# Reading a minibinder's interface, side chain by side chain

A glutamine on one of the target's loops meets the starting binder both backbone to backbone and through close packing. It belongs to Gene product 88 domain-containing protein, and its partner here is a helical minibinder of 68 residues.

Target sequence: MTKFIEERPARLLSVGVDSKTVKGSKRGYLTGILYLFPYKSFGFNVCPNAENADCHEPCLNTAGRGRFNQVQAARLRKTWLFHNEREWFMERLFLDIEALQRKAQREGLLPAVRLNGTSDLDWESIRYQGESPMEHSSLTQFYDYTKLPRQVRNKNYHLTFSYSTDTKFQSSVKKAQRLGMNMAVVSDLPIPEAWMGRSVVNGDNDDLRFLDPDNCIVWLKVKGQALGSDSDLIVRAA

Starting binder: SMEEFIDEFLKAVPEEDRERLEKLIQSYQKNGKLTLNEAETFESIHISYVSPEFYKKYSDDYQKIISN

Co-folded model of the target and the binder:
């Protein structure tokens, strides 16, 4: 529909959607995920190919061309609102996190939130009425993967660095190591006993990275759309 | 065909997630569409377990289910 990008959704967080976060309920967590539209396509190589997202796609006053399914359209709407109606977006986000907290409590679970489901924003620097999401909702555990190595400023936020073989990221890998960040490695190799001088844990059972040991490597098996990929994110045999 | 896509997709998904996928398929067959939350779940399972070659073979069937 031509106006769908400007419509305000009833909720921003997706709950019970991701297979790994559904598994997390067996460990006592209810997880909500914020999915924005990834400008550099994540996982839909055949969908964004033709039209090549450029910066004007979030302004979808052009009629829907049938190129975006309802999931992609919803993510585009959230992204447009984040950039163009930031105050509304942040207020809605805070309300959704509060609702997740209440739902978790009713179900005997602990609330967890991934704000970067398909993005890599520095959420601790994004404030609404003087507070980041982590400061506003101190009883919720936040966590994300990132390619932006840094120390977190809030005790309820956990970052795992996303390892890449790409030479552009060598300085970032070194910085993540200096900071003692856990590092996630996606690989088709068997889980090693050690990697880069650090212990290795199996990350395939769930997505609750904040429960991992400190200073570890999280080993993630290549699956699904990543099978057969030539991505520099994937560690392969030499 | 849509029937072939559904059968092969169910085979590609591990047993632990197959029940979730079956419920989504039943919802689609009953209602002719998925809700947004159901479509998000359907996509999450698809991305997690379906190879690029599989997607290419059944892309039209996949998009019919997820596009509403």
């Amino acid at each position: 529909m031509t106006k769908f990008i400007e419509e305000r959704p009833a909720r921003l967080l997706s709950v019970g959607v991701d297979s790994k976060t559904v598994k997390g309920s067996k460990r006592g967590y209810l997880t909500g995920i914020l999915y924005l539209f990834p400008y550099k396509s994540f996982g839909f190589n055949v969908c964004p190919n033709a039209e090549n997202a450029d910066c004007h796609e979030p302004c979808l006053n052009t009629a829907g061309r049938g190129r975006f399914n309802q999931v992609q359209a919803a993510r585009l709407r959230k992204t447009w609102l984040f950039h163009n109606e930031r105050e509304w977006f942040m207020e809605r986000l805070f309300l959704d996190i509060e609702a997740l907290q209440r739902k978790a409590q009713r179900e005997g679970l602990l609330p967890a939130v991934r704000l970067n489901g398909t993005s890599d924003l520095d959420w601790e620097s994004i404030r609404y009425q003087g507070e980041s999401p982590m400061e506003h909702s101190s009883l919720t555990q936040f966590y994300d993967y990132t390619k932006l190595p840094r120390q977190v400023r809030n005790k309820n936020y956990h970052l795992t660095f996303s390892y890449s073989t790409d030479t552009k990221f060598q300085s970032s890998v070194k910085k993540a190591q200096r900071l003692g960040m856990n590092m996630a490695v996606v690989s088709d190799l068997p889980i090693p006993e050690a990697w880069m001088g650090r212990s290795v844990v199996n990350g395939d059972n769930d997505d609750l990275r904040f429960l991992d040991p400190d200073n570890c490597i999280v080993w993630l098996k290549v699956k699904g759309q990543a099978l057969g990929s030539d991505s520099d994110l994937i560690v392969r045999a030499a | 065909s849509m029937e072939e896509f559904i059968d092969e997709f169910l085979k590609a998904v591990p047993e632990e997630d197959r029940e979730r996928l079956e419920k989504l398929i039943q919802s689609y067959q009953k209602n002719g569409k998925l809700t947004l939350n159901e479509a998000e779940t359907f996509e999450s399972i698809h991305i997690s377990y379906v190879s690029p070659e599989f997607y290419k073979k059944y892309s039209d069937d996949y998009q019919k289910i997820i596009s509403n």

Every structure and outcome below comes from computational prediction, with nothing measured in an assay. Each candidate edits the binder and is compared with the parent, the best design so far.

## Helices 2 and 3 and their neighbours

Q: Would R20→H + L36→Y change how the binder holds the target?

A: Yes, it is predicted to bind far more weakly. In helix 2, R20 hydrogen-bonds to the target's S19 and V17 backbone, while L36 in helix 3 rests against target Q70, V71 and A74. Histidine may lack the reach, or tyrosine may be too bulky, but the candidate cannot be placed reliably.

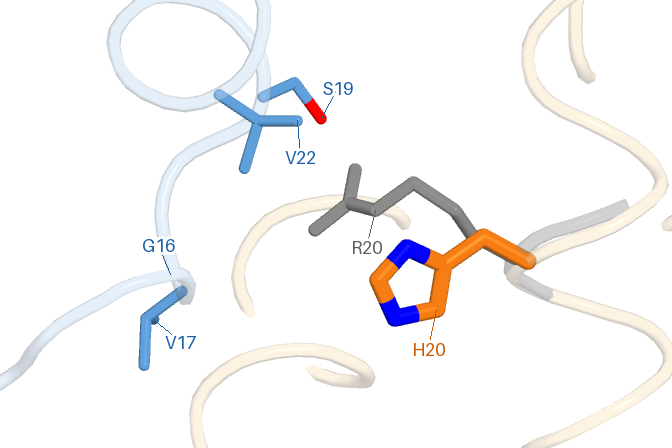
R20→H overlaid on the parent's pose, with the old side chain gray, the new one orange, and target G16, V17, S19 and V22 blue. Dashes in these pictures mark polar contacts in a single prediction; the text counts only contacts that most of the models share.

Q: Is S48→Q a gain or a loss for binding?

A: Seemingly neither, by prediction. This helix 3 position exchanges a backbone hydrogen bond with target G224 for a bond to target S19, perhaps an even trade. S48 stays.

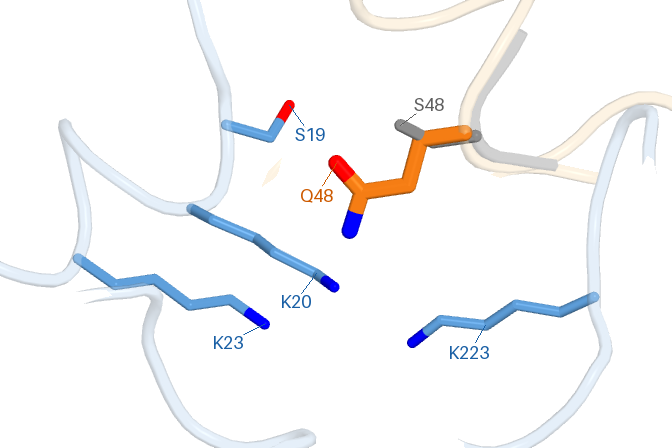
S48→Q beside target S19, K20, K23 and K223.

Q: Should L34→I + I45→Y go into affinity maturation?

A: No, modelled binding falls sharply. The backbone of loop residue L34 bonds to target Q70, and I45 in helix 3 only grazes target S19. No dependable pose emerges. Altered branching or a large ring might disturb the binder's own packing, but the contacts cannot tell us.

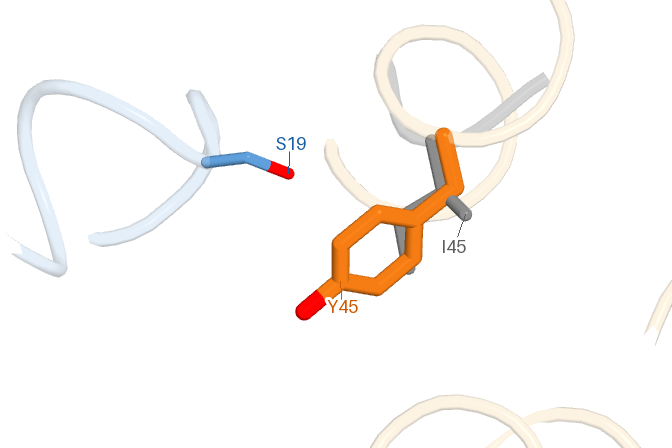
I45→Y overlaid on the parent's pose, near target S19.

Q: Does L36→K + E40→K give the target a stronger partner?

A: No, a much weaker one is predicted. E40 in helix 3 hydrogen-bonds to target S14 and lies against target V17 and V71, beside the patch L36 covers. The candidate's placement is uncertain, but lysines plausibly suit neither those greasy surfaces nor the nearby positive charge of target K78.

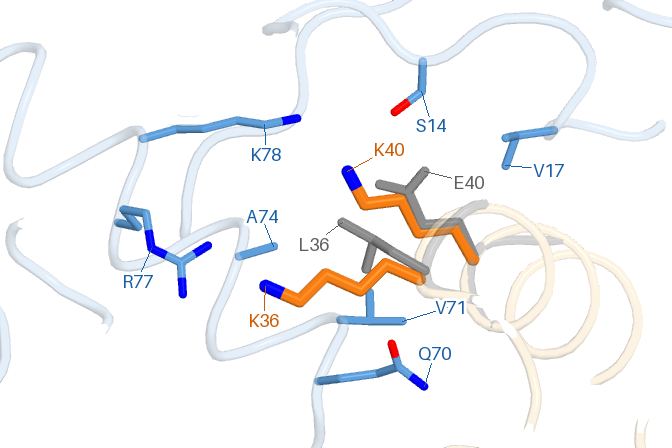
L36→K + E40→K overlaid on the parent's pose, with target S14, V17, V71, A74 and K78.

## Helix 3 and the target's Q225 loop

Q: Would I47→N + P52→K hurt the binder's grip?

A: No, the predicted grip improves greatly, and this becomes the parent. Position 47 in helix 3 keeps its backbone bond to target Q225, and both edited residues still nestle against that glutamine. The binder's S51 backbone now bonds to it too, while binder T41 replaces S44 in packing against target V17. Removing proline from helix 4 may let the adjoining loop settle, though neither edit is tested alone.

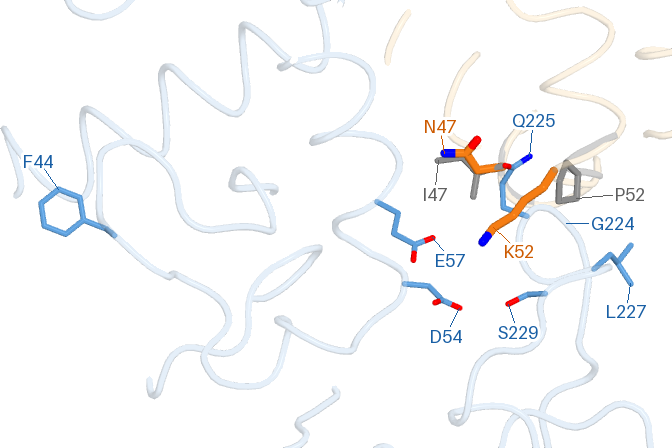
I47→N + P52→K around target G224, Q225 and L227.

Q: How would binding shift with S44→P?

A: It is expected to weaken severely. In the parent, S44 hydrogen-bonds to the target backbone at V17 and S19, whereas proline merely brushes target V17 and D18. Binder L36 and T41 also lose packing. Proline has neither a hydroxyl nor a backbone NH, so it probably distorts helix 3 as well as removing bonds.

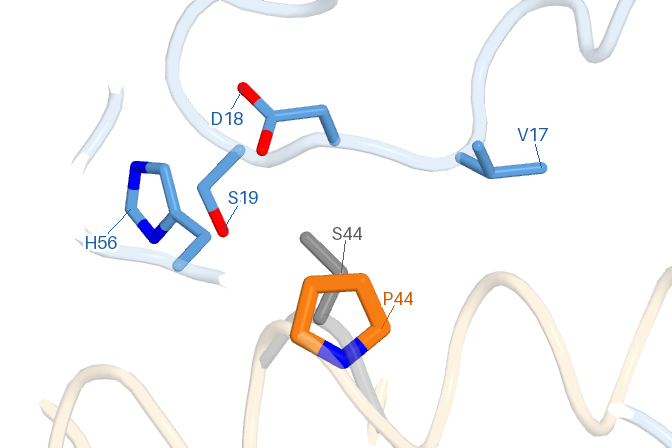
S44→P near target V17, D18 and S19.

Q: Would E43→F + N47→D make the binder bind any differently?

A: Essentially no differently, the prediction says, so neither edit is kept. Position 43 in helix 3 swaps a salt bridge with target R75 for hydrophobic contact with target V71, which may compensate. D47 retains the backbone bond to target Q225 but loses the packing.

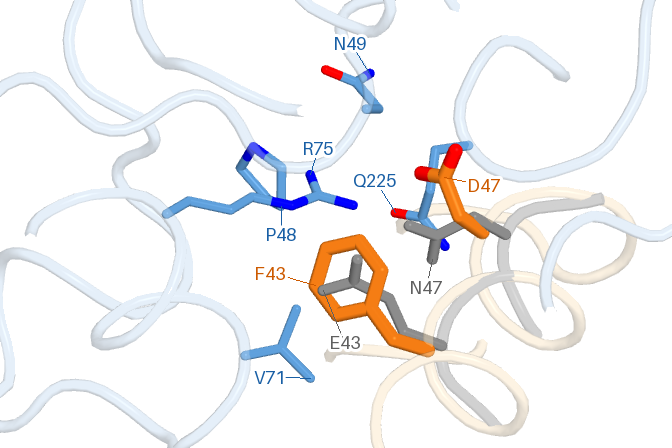
E43→F + N47→D with target V71, R75 and Q225.

## Helices 3 and 4, from target N69 to Q225

Q: Is I66→L a gain or a loss?

A: A predicted gain, and L66 joins the parent. Near the end of helix 4, leucine stays against target N69 and leaves target V71, while its backbone bond to target Q70 now reaches that residue's backbone. Branching farther from the main chain may allow this fit, although binder R20 and L36 shed some packing.

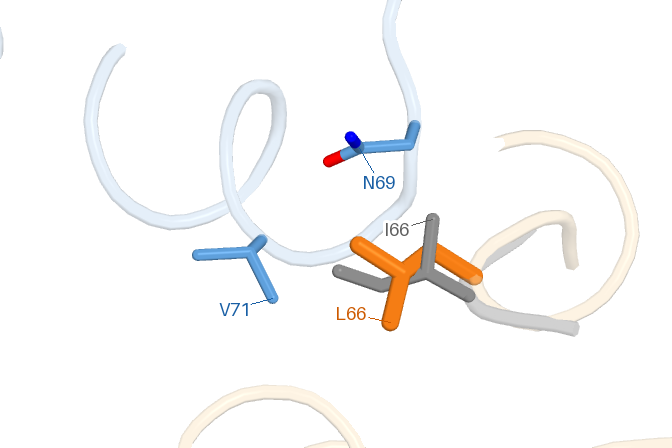
I66→L beside target N69 and V71.

Q: Should N47→S + Q63→M be carried forward?

A: No, the pair undermines computed binding. S47 keeps its backbone bond to target Q225 but no longer lies against it, and binder S51 loses its bond there. In helix 4, M63 touches target N69 without glutamine's hydrogen bond. Either edit could be responsible.

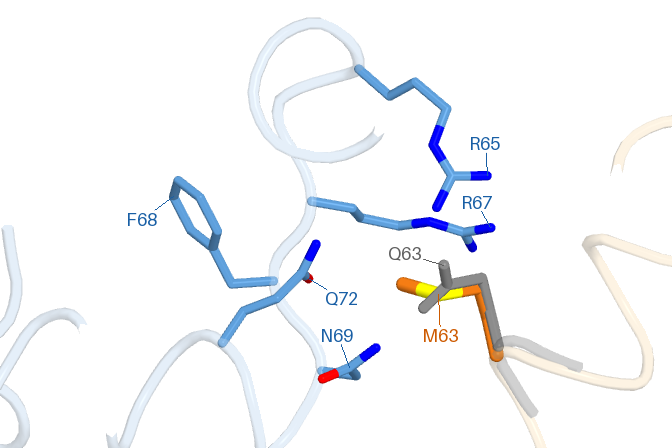
Q63→M among target R67, F68 and N69.

Q: Does N37→H + V50→T offer the target a stronger partner?

A: No, an equivalent one in the model, so the parent stands. In helix 3, N37 hardly reaches the target, whereas H37 bonds to the target's V15 backbone and leans on its V17. Loop residue T50 adds a hydrogen bond to target Q225, but binder K52 loses its packing there. The changes may cancel.

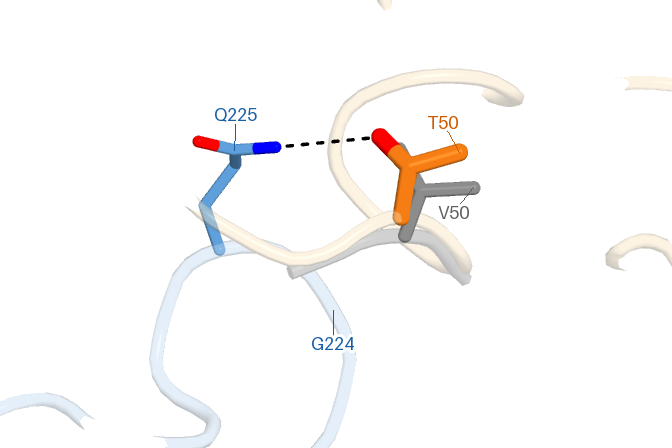
V50→T next to target G224 and Q225.

Q: Would S48→E loosen the binder's hold?

A: No, predicted binding holds steady, and S48 stays. Glutamate preserves the backbone bond with target G224 and adds a bond to target S19. That may be worth little because water competes for the same polar groups.

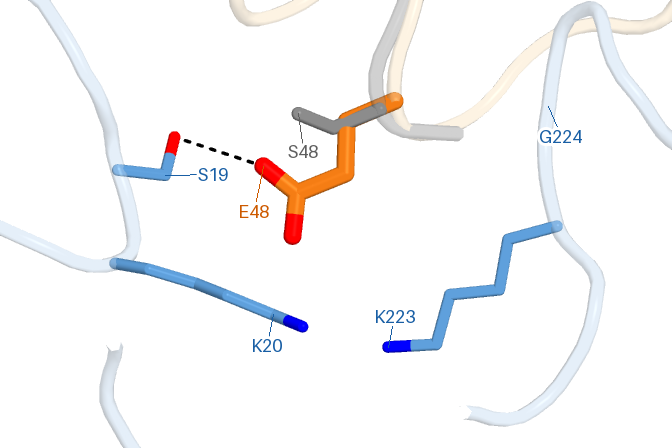
S48→E with target S19, K20, K223 and G224.

Q: How would binding respond to Q63→A?

A: It would likely weaken, by the calculation. Alanine loses the hydrogen bond to target N69 and finds no lasting contact in its place. This lone edit suggests that position 63 needs enough length and polarity to reach that amide.

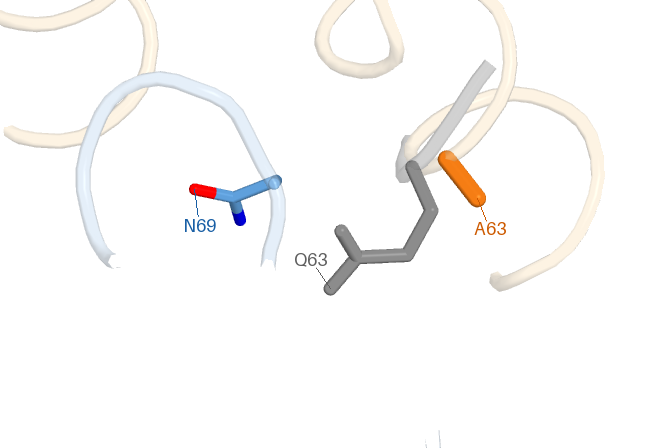
Q63→A opposite target N69.

Q: Would Q63→M + L66→I alter binding?

A: Yes, it is predicted to be weaker. M63 only skims target R67 and N69, while I66 regains target V71 but gives up the backbone-to-backbone pairing with target Q70. Both may contribute, since one removes a polar contact and the other reverses an earlier gain.

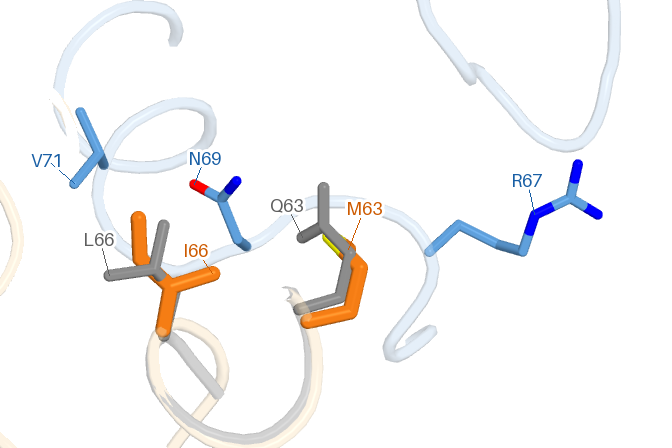
Q63→M + L66→I near target R67, N69 and V71.

## Around target K23 and G224

Q: Is E16→H + K52→E a gain or a loss?

A: Seemingly a loss in computed binding. In helix 2, H16 still touches target K23 but lacks glutamate's salt bridge. E52 largely withdraws from target Q225, and binder V50 and S51 each lose a backbone bond to it. Either charge change could explain the decline.

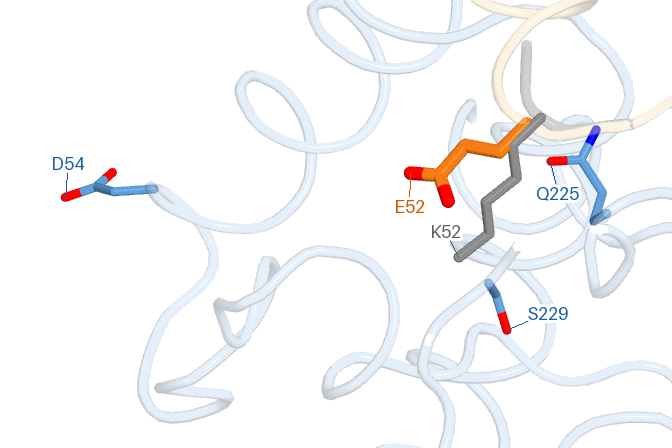
K52→E with target D54, Q225 and S229.

Q: Should S48→T + Y55→R enter affinity maturation?

A: No, predicted binding declines. T48 keeps the backbone bond to target G224. In helix 4, R55 presses against target Q225, which tyrosine scarcely reaches, while binder V50, S51 and K52 lose contacts with it. Arginine may be crowding its neighbours, though threonine cannot be ruled out.

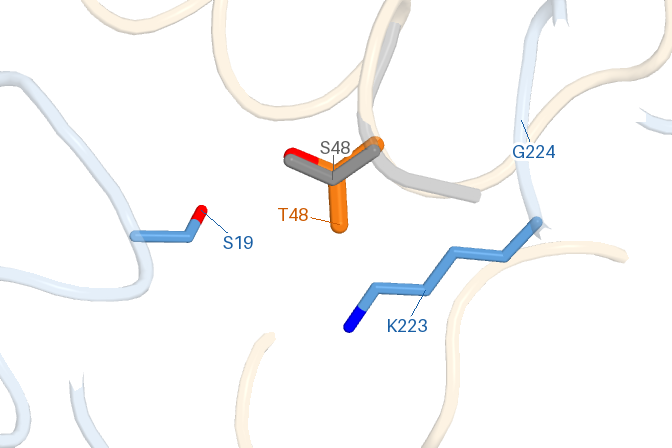
S48→T beside target S19, K223 and G224.

## The face toward target V17, N69 and R75

Q: Does N37→H + Q63→E give the target a stronger partner?

A: Yes, a stronger one is predicted, and it becomes the parent. H37 again bonds to the target's V15 backbone and rests on its V17. E63 preserves the hydrogen bond to target N69, and its negative charge may suit nearby target R65 and R67. H37 brings no net gain alongside T50, so E63 may matter, but neither edit is isolated.

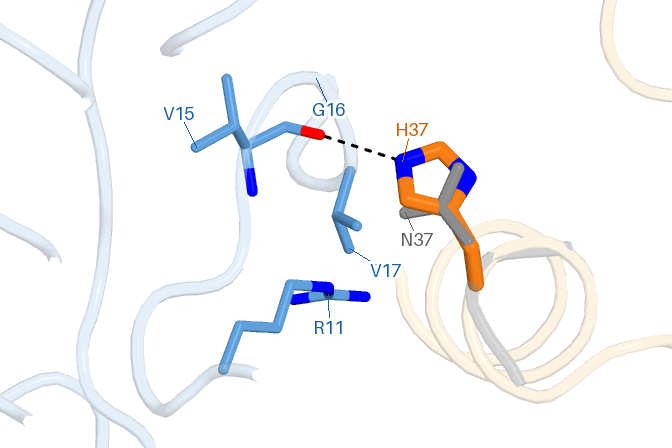
N37→H beside target R11, V15, G16 and V17.

Q: Would E40→R hurt the binder's grip?

A: Yes, modelled binding weakens drastically, leaving no trustworthy pose. Glutamate bonds to target S14 while fitting against target V17 and V71. Arginine is longer and may be repelled by target R11 and K78, a reading consistent with the earlier candidate carrying lysine here.

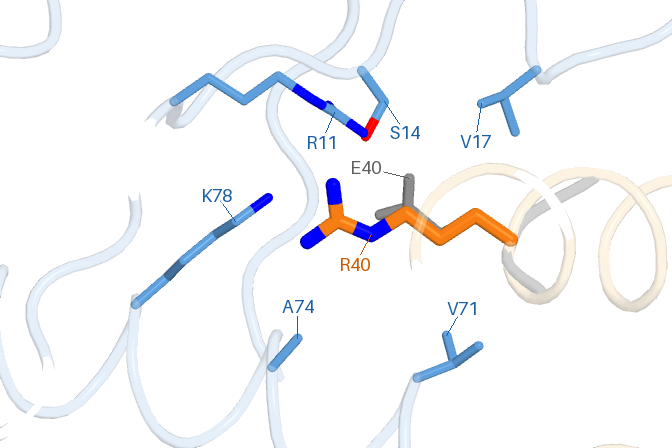
E40→R overlaid on the parent's pose, among target R11, S14, V17, V71 and K78.

Q: How would binding shift if the binder took on N47→R?

A: Probably not at all, by prediction, so N47 stays. Arginine keeps the backbone bond and packing with target Q225. It also approaches the like charge of target R75, and binder R20, E40 and S51 lose contacts, so the contacts do not fully explain this tolerance.

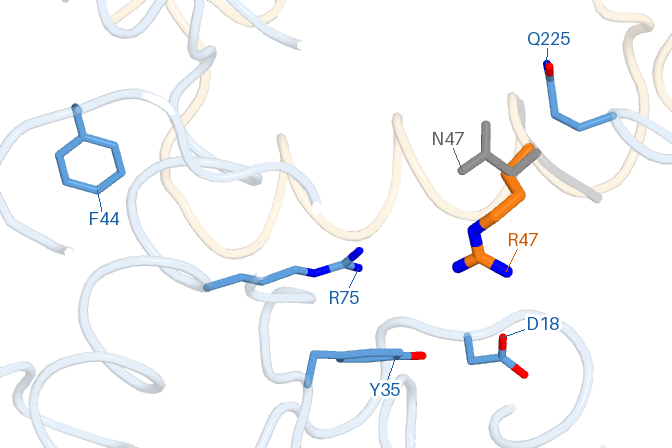
N47→R with target D18, R75 and Q225.

## What this surface asks of a binder

The best design overall carries N37→H + I47→N + P52→K + Q63→E + I66→L. It is predicted to bind far better than the starting binder, and its interface is modelled with confidence.

Final binder: SMEEFIDEFLKAVPEEDRERLEKLIQSYQKNGKLTLHEAETFESIHNSYVSKEFYKKYSDDYEKILSN

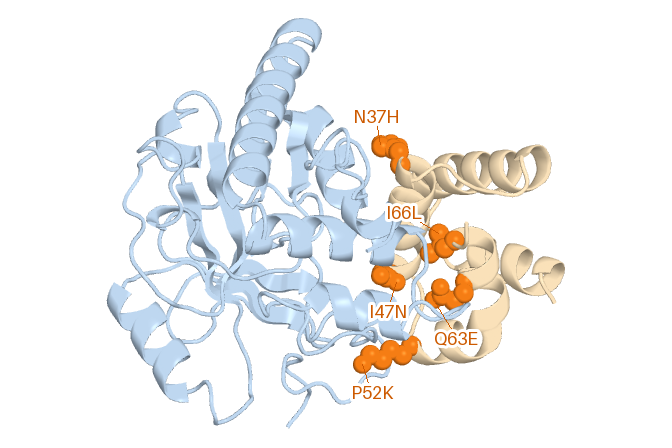
The whole final complex, with the target pale blue, the binder pale orange, and side chains that differ from the start as orange spheres.

The predictions favor keeping the binder's glutamate at 40, facing target S14 and V17, and serine over proline at 44. In helix 4, they favor a hydrogen-bonding glutamine or glutamate at 63 for target N69, and leucine over isoleucine at 66.

Around target Q225, they favor intact backbone bonds from binder positions 47, 50 and 51, as seen with N47 and K52 together. Binder E16, R20, L36 and H37 supply a salt bridge, hydrogen bonds and packing, though the evidence for each comes from paired edits. There is room to vary: position 48 accepts glutamine or glutamate, and 47 accepts arginine.

The predictions argue against positive charge at binder position 40, proline within helix 3, a nonpolar side chain at 63, and combinations that loosen both V50 and S51 from the target's glutamine.